Interviewer: The target is a 4'-phosphopantetheinyl transferase from Streptomycetaceae: MRRDLYAAEADRRRFTVAAALLRLAAAEFSGTGPREVEVLRDCPDCPLPHGRPRITGPLDASVSYAGDVVLVAVTAGAVVGVDAEAPAASPRRQSAALRRALGERESAELGRVPEAERDGWLLRRWTYKEAVLKATGEGLRVPPTAVGVSEESGTARLTAYPGRPPGGGRTVLLPLGIPTGAMPPGGTASAAFLLDRDAPVRQAPGRYGRELFDTDGGPG

The starting design is a 63-residue minibinder: MKRAKIRVKANGKEVERRYLENDPKLEDVDVLILAVPIDPDKPVEIEVEFVVDGKRRRRVFRV

Computed backbone of the complex, before any changes:
């Protein structure tokens, strides 16, 4: 009943924190002040700033929200995607849904994972796929089953993706740590970096989150 | 660009963060990743301290 109202406020706070963190991170890369960083979050489907964040200049960025975590990445020299996921209240239902995102090889790989580790394995695999789809910007066109991932000796690799060379091109997949206590045990996060793409050039100035860096006179 | 050393606090509590530092696959890529816990149901004060080339910078904001 009132849960939807609180969820909307929580999401707004998450977006605002993410925008501020993006500005801080980008300012360190560019040597500008946080208010001068242009952050664009246009959503093609609605007027809300839900879209992939974009920054002017040679920087790329990605954000993700899960549980009580705001995850922000900024990079120069690559295209980046990040994804964080909290375990659901019903791990069995979550894992059943996540199994549907696996390709054939990945389903076979799951069969070799100890049963006690499968829920975590599925959630980690999902974060890799989502991180890749965020980096490519093709999540509406490319199904997760087409994003092939393998893990060998603790290293994840992109093995298949539509329109990329066999082996996924020059793509790096890396696990990310979750701050202690920010999620129930089993929360996870991953990053994907596309090294064969330049960061997109962005022109329109962004104002989202800029008000957080007002003068000493404060917001009032 | 050199990798910044970063400390993050949320409401005065220091947050352990993880970087993917020294990954040889990313040698030509400058990356800053922050994973910051917040309580989304309450106002939050975020303090971020950067150390870049020995210069300390500190930013504080509230949401």
């Amino acid at each position: 009943m009132r849960r939807d109202l609180y969820a909307a406020e929580a999401d707004r706070r998450r977006f605002t924190v993410a925008a501020a963190l993006l500005r801080l991170a980008a300012a360190e890369f560019s040597g500008t002040g946080p208010r001068e960083v242009e952050v664009l979050r246009d959503c093609p489907d609605c007027p809300l700033p839900h879209g992939r964040p974009r920054i002017t200049g040679p920087l790329d960025a990605s954000v993700s929200y899960a549980g009580d975590v705001v995850l922000v990445a900024v990079t120069a020299g690559a295209v980046v995607g990040v994804d964080a996921e909290a375990p659901a209240a019903s791990p069995r239902r979550q894992s059943a849904a996540l199994r549907r995102a696996l390709g054939e090889r990945e389903s076979a790989e799951l069969g070799r994972v100890p049963e006690a580790e499968r829920d975590g394995w599925l959630l980690r695999r999902w974060t890799y796929k989502e991180a890749v789809l965020k980096a490519t910007g093709e999540g509406l066109r490319v199904p997760p089953t087409a994003v092939g991932v393998s893990e060998e000796s603790g290293t994840a690799r992109l093995t298949a993706y539509p329109g990329r060379p066999p082996g996924g091109g020059r793509t790096v997949l890396l696990p990310l740590g979750i701050p202690t206590g920010a999620m129930p045990p089993g929360g996870t996060a991953s990053a994907a970096f596309l090294l064969d793409r330049d960061a997109p050039v962005r022109q329109a100035p962004g104002r989202y989150g800029r008000e957080l860096f007002d003068t000493d006179g404060g917001p009032g | 660009m050199k990798r910044a050393k970063i400390r993050v606090k949320a409401n005065g509590k220091e947050v352990e963060r993880r970087y993917l530092e020294n990954d040889p696959k990313l040698e030509d890529v400058d990356v800053l990743i922050l994973a910051v816990p917040i309580d989304p149901d309450k106002p939050v004060e975020i303090e971020v301290e950067f150390v870049v080339d020995g210069k300390r910078r500190r930013r504080v904001f509230r949401v």

How does it sit?

Designer: Its third strand pairs with a target strand, with backbone hydrogen bonds from binder L32, L34 and V36 to target V74, V72 and V70. Its fourth and fifth strands cover the target helix bearing V17, L21 and L24. Every structure and effect here comes from prediction, with no binding measured.

Interviewer: Do the mutations V29L, I38K and R59I improve recognition of the target?

Designer: No, predicted recognition worsens greatly. In the parent sequence, binder V29 lies against target G77 and A78, binder I38 against target R14, V17 and V70, and binder R59 against target L24. The variant has no reliable placement, so its contacts are unknown. Lysine beside an arginine and hydrophobic residues is a plausible culprit.

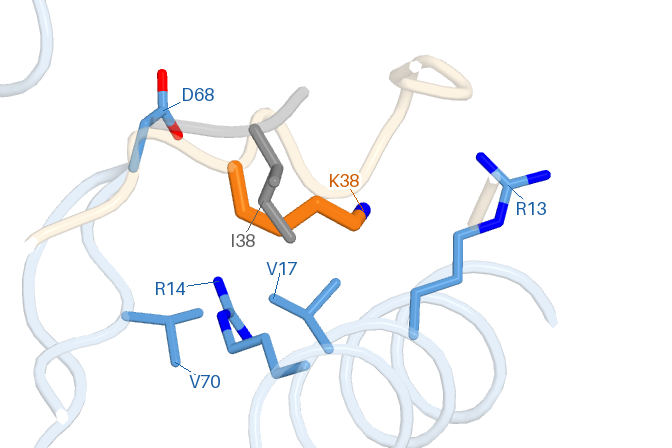
I38K near target R13, R14, V17, D68 and V70, with the old side chain gray, the new one orange and the target's residues blue. Only one of the repeated predictions is pictured each time, with dashes for its possible hydrogen bonds; the discussion ignores those that don't recur across predictions.

Interviewer: Do L32F, P40L and R59Y leave binding unchanged?

Designer: No, predicted binding goes up, and this becomes the parent sequence. On the binder's third strand, F32 keeps leucine's contacts with target A25 and F29. Loop residue L40 trades target A10 for packing against R13, while Y59 reaches target P34 as well as L24. The aromatic rings may cover these hydrophobic patches better, though no mutation is tested alone.

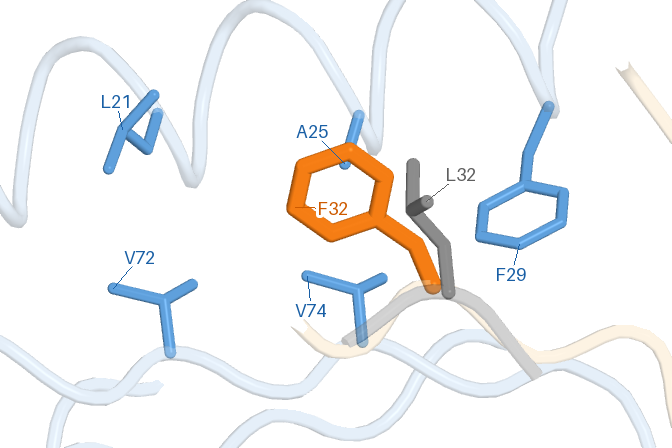
L32F beside target L21, A25, F29, V72 and V74.

Interviewer: Do Y19L, R57L and R62V strengthen the binder's hold?

Designer: No, the modelled hold gets much weaker. Position 19 has no lasting target contact either way. On the fifth strand, R57 only grazes target E28 and R62 target L212; L57 brushes target G218 instead, and V62 touches nothing consistently. Losing positive charge near E28 may matter, but such faint contacts hardly explain the drop.

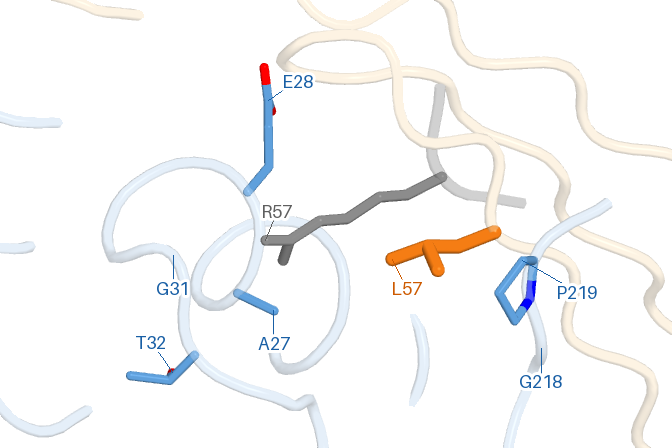
R57L near target E28, G218 and P219.

Interviewer: After D23P, L40F and V48Q, does binding go down?

Designer: Yes, it is predicted to fall sharply. Binder P23 nearly loses the contact aspartate has with target L174. F40 shifts its packing from target R13 toward V17 and V70. Q48 still meets target L24, but puts a polar amide against a hydrophobic side chain, which probably suits it less than valine.

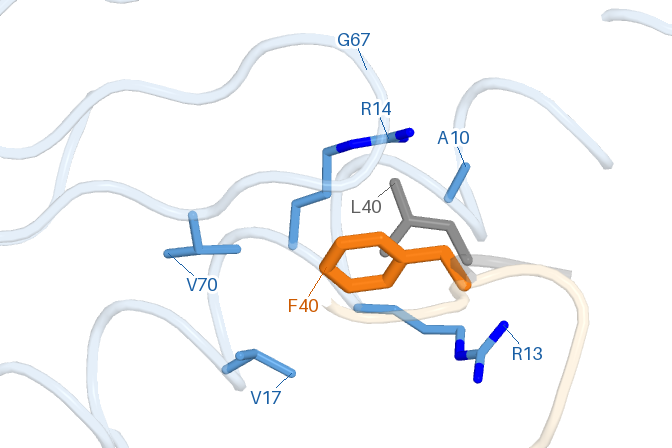
L40F among target R13, R14, V17 and V70.

Interviewer: Is the target bound less tightly after R18Q, Y19R and F32Y?

Designer: Yes, less tightly in the prediction. On the binder's second strand, R18 rests on target G177 and I178, whereas Q18 meets L176 and hydrogen-bonds to the G177 backbone. Position 19 still has no stable contact. Y32 keeps phenylalanine's partners and adds target E28. Its hydroxyl may be awkward to bury, but the contacts offer no clear cause.

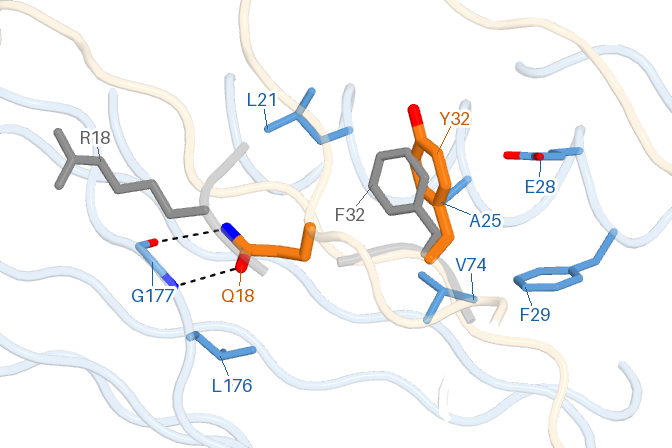
F32Y and R18Q with target A25, E28, F29, L176 and G177.

Interviewer: Do R18N and P43R improve recognition?

Designer: No, computed recognition worsens. The shorter N18 loses target G177 and I178, and R43 loses the contact that the binder's loop proline makes with target R13. Asparagine may lack the reach, and the two arginines may repel.

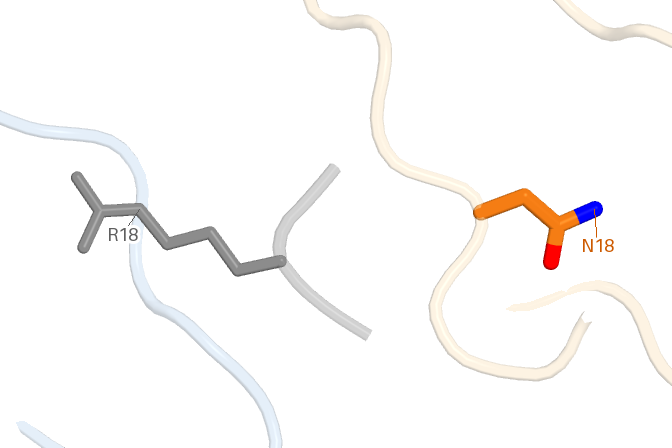
R18N, with the old binder laid onto the new pose and no target residue close enough to draw.

Interviewer: Is binding unchanged by E16R, D30N and F61Q?

Designer: No, predicted binding goes down steeply, and the variant cannot be placed with confidence. In the parent sequence, binder E16 hydrogen-bonds to target T180, D30 touches target F29 and pairs with the A76 backbone, and F61 sits among target A20, L212 and F213. Replacing that ring with a polar amide seems the likeliest harm.

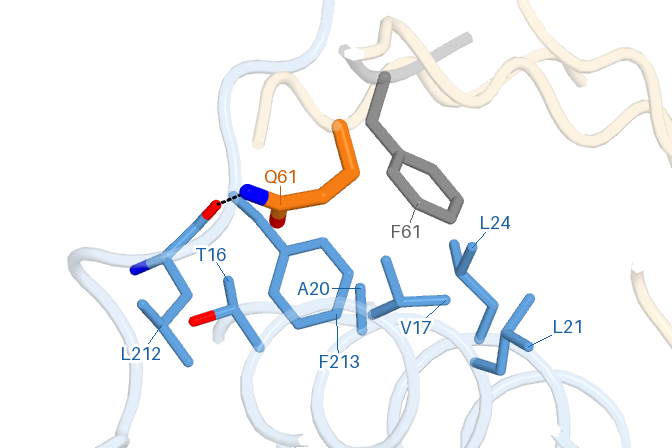
F61Q among target A20, L21, L24, L212 and F213.

Interviewer: Do E16Y and K42R strengthen the hold?

Designer: Yes, they strengthen predicted binding, and both enter the parent sequence. Binder Y16 gives up the hydrogen bond to target T180 and lies against P179, a pairing that often suits aromatic rings. R42, like the lysine, only skims target R13. Binder D30 also gains a hydrogen bond involving backbone with target T75, so the benefit may be partly indirect.

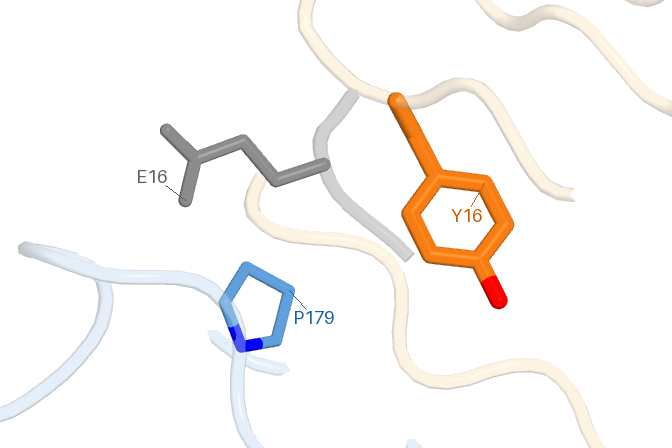
E16Y beside target P179, with the old binder laid onto the new pose.

Interviewer: Does binding drop with L26P, R58K and R62F?

Designer: Yes, it drops in the model, and the binder shifts position. Loop residue L26 nestles against target V172, L174 and F193, and proline loses them all. K58 and F62 lose only glancing contacts, with target G217 to P219 and L212 respectively. The leucine looks like a hydrophobic anchor that proline cannot replace.

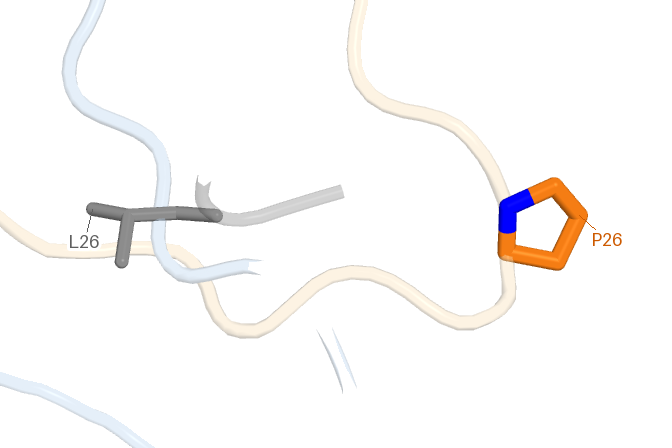
L26P, with the old binder laid onto the new pose and no target residue near enough to show.

Interviewer: Is the target held less tightly after M1P, I33V and P37T?

Designer: Yes, much less tightly, by prediction. Binder P1 loses methionine's contacts with target E28 and F29. On the third strand, I33 packs against target L176 and F193, and P37 against target P179 and A182; their replacements only brush the surface. Packing loosens at all three positions, so the cause is hard to assign.

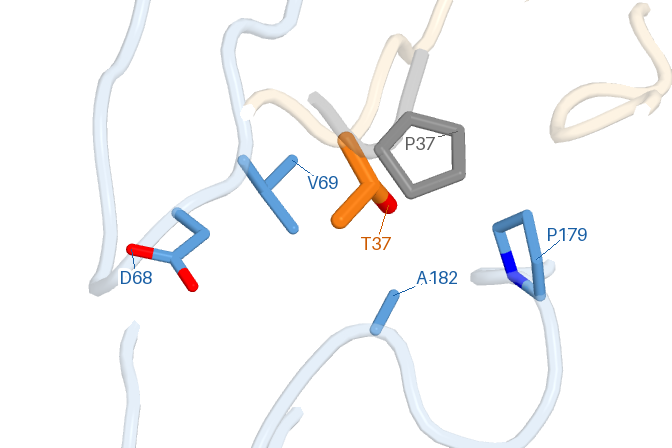
P37T near target D68, V69, P179 and A182.

Interviewer: Do P37V, P43Q and V63E improve recognition?

Designer: No, predicted recognition is far poorer. Binder V37 keeps target A182 but loses P179, and Q43 has only a trace of proline's contact with target R13. At the binder's C-terminus, E63 forms a salt bridge with R13 but gives up valine's contacts with target T16, V17 and L212. The charge pair apparently cannot repay the lost packing.

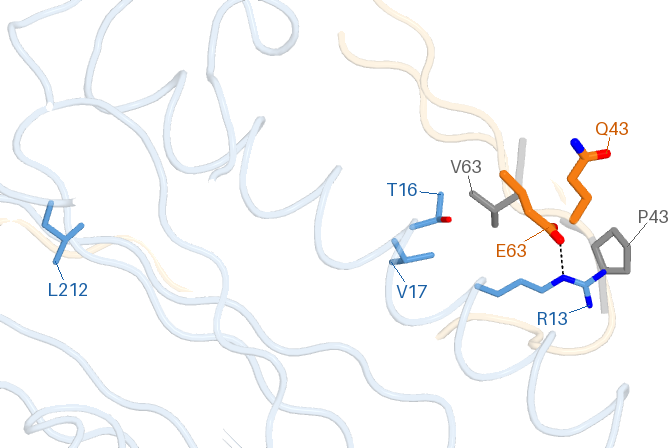
V63E and P43Q near target R13, T16, V17 and L212.

Interviewer: Do D23N, I33V and R58T leave binding unchanged?

Designer: Yes, predicted binding is about the same, and the parent sequence stays. Binder N23 loosens from target L174, V33 keeps target L176 but loses F193, and T58 skims target G217 and G218 much as arginine does. Valine seems tolerable at 33, which points toward M1P or P37T in the earlier variant.

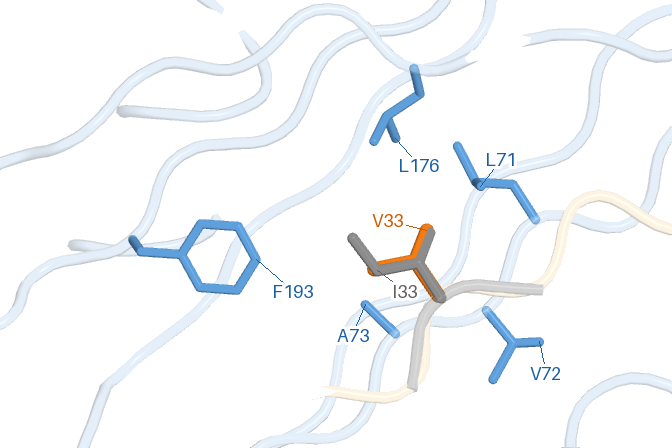
I33V near target L71, V72, A73, L176 and F193.

Interviewer: Do V48M and V63A strengthen the hold?

Designer: No, it is predicted to weaken greatly. Binder M48 adds target L21 to its L24 contact, while A63 keeps only target T16, losing R13, V17 and L212. Alanine probably leaves that patch underfilled, although methionine could also crowd the helix.

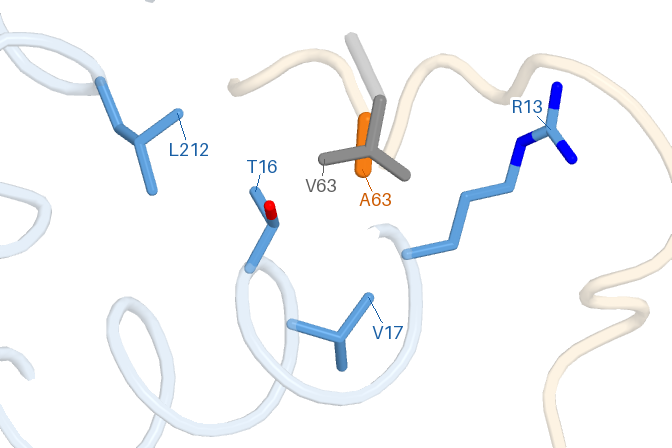
V63A beside target R13, T16, V17 and L212.

Interviewer: After A4I, K25E and V44N, does binding go down?

Designer: No, predicted binding goes up instead, and all three join the parent sequence. Binder loop residue 25 exchanges lysine's contact with target L174 for a glutamate salt bridge with target R157. Position 4 has no persistent contact either way, and N44 newly grazes target R13. The complementary charge is the most direct explanation, though it is not isolated.

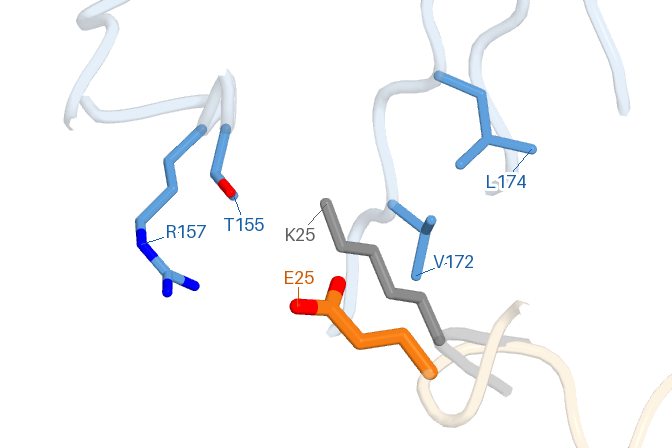
K25E near target T155, R157, V172 and L174.

Interviewer: Is the target bound less tightly with D28G, I33V and P37T?

Designer: Yes, far less tightly in the model. Binder position 28 has no regular contact before or after, and V33 retains target L176. T37 hydrogen-bonds to the target A182 backbone and meets D68, but loses P179. Binder E25 also loses its salt bridge. Every variant replacing P37 fares badly, suggesting that its ring matters, although other mutations always accompany the change.

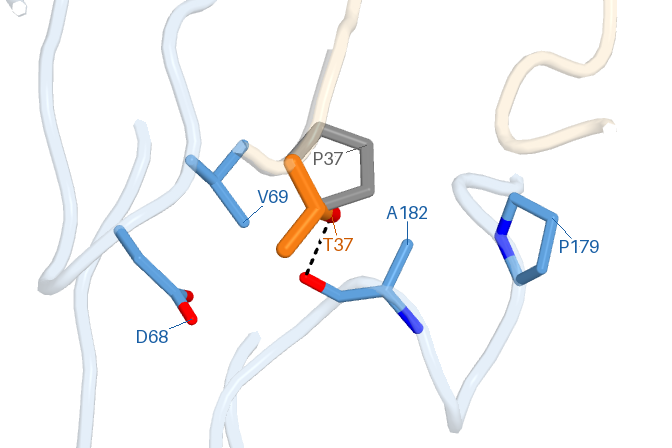
P37T beside target D68, V69, P179 and A182.

Interviewer: Do R17Q, D28G and E45K improve recognition?

Designer: No, predicted recognition worsens. None of these binder positions keeps contact with the target, before or after. Yet binder E25 again loses target R157, and binder P37 loses target P179. Glycine at 28 might loosen the loop carrying E25, since both variants containing it lose that salt bridge.

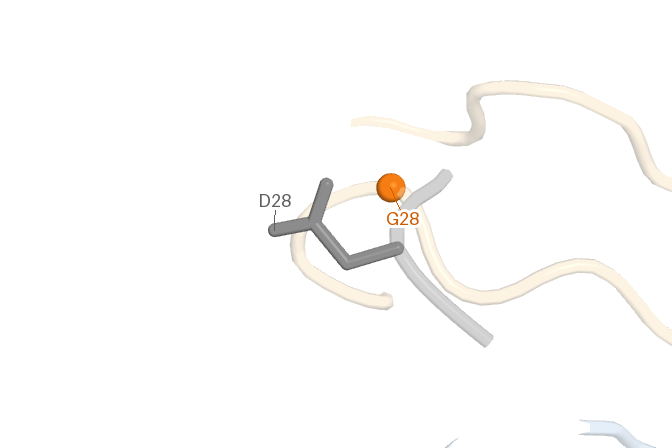
D28G, with no target residue close enough to draw.

Interviewer: Which design comes out best overall?

Designer: The one carrying A4I, E16Y, K25E, L32F, P40L, K42R, V44N and R59Y. Its interface is confidently modelled, and it is predicted to bind far better than the start. Its sequence is: MKRIKIRVKANGKEVYRRYLENDPELEDVDVFILAVPIDLDRPNEIEVEFVVDGKRRRYVFRV

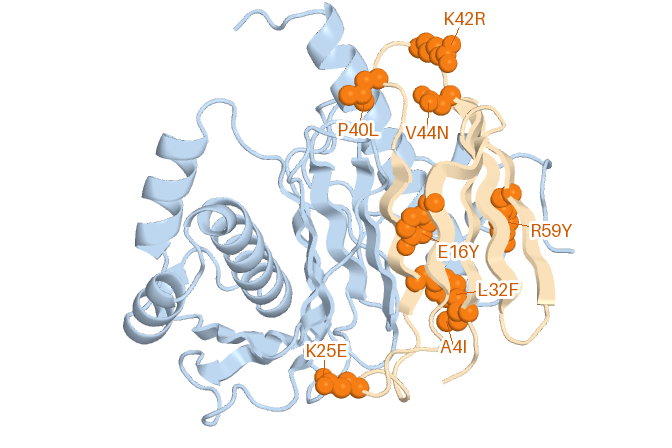
The final complex, with the target pale blue, the binder pale orange and side chains that differ from the start as orange spheres.

Interviewer: What does this target want from a binder?

Designer: The predictions favor a strand paired with target V70 to V74, flanked by hydrophobic packing. On the binder, that means leucine at 26 for target V172, L174 and F193, proline at 37 for target P179 and A182, and isoleucine at 38 near target V17. Along the target helix, they favor aromatic rings at binder 32, 59 and 61 and valines at 48 and 63. At the edges, they favor leucine at 40 by target R14, glutamate at 25 facing target R157 and arginine at 57 facing target E28.

They disfavor polar or charged replacements at binder 38, 48, 61 and 63, shrinking 63, replacing P37, proline at 26 and glycine at 28. These preferences are inferred from grouped mutations, but they suggest that a new hydrogen bond or salt bridge is a poor trade for established hydrophobic packing at the heart of this interface.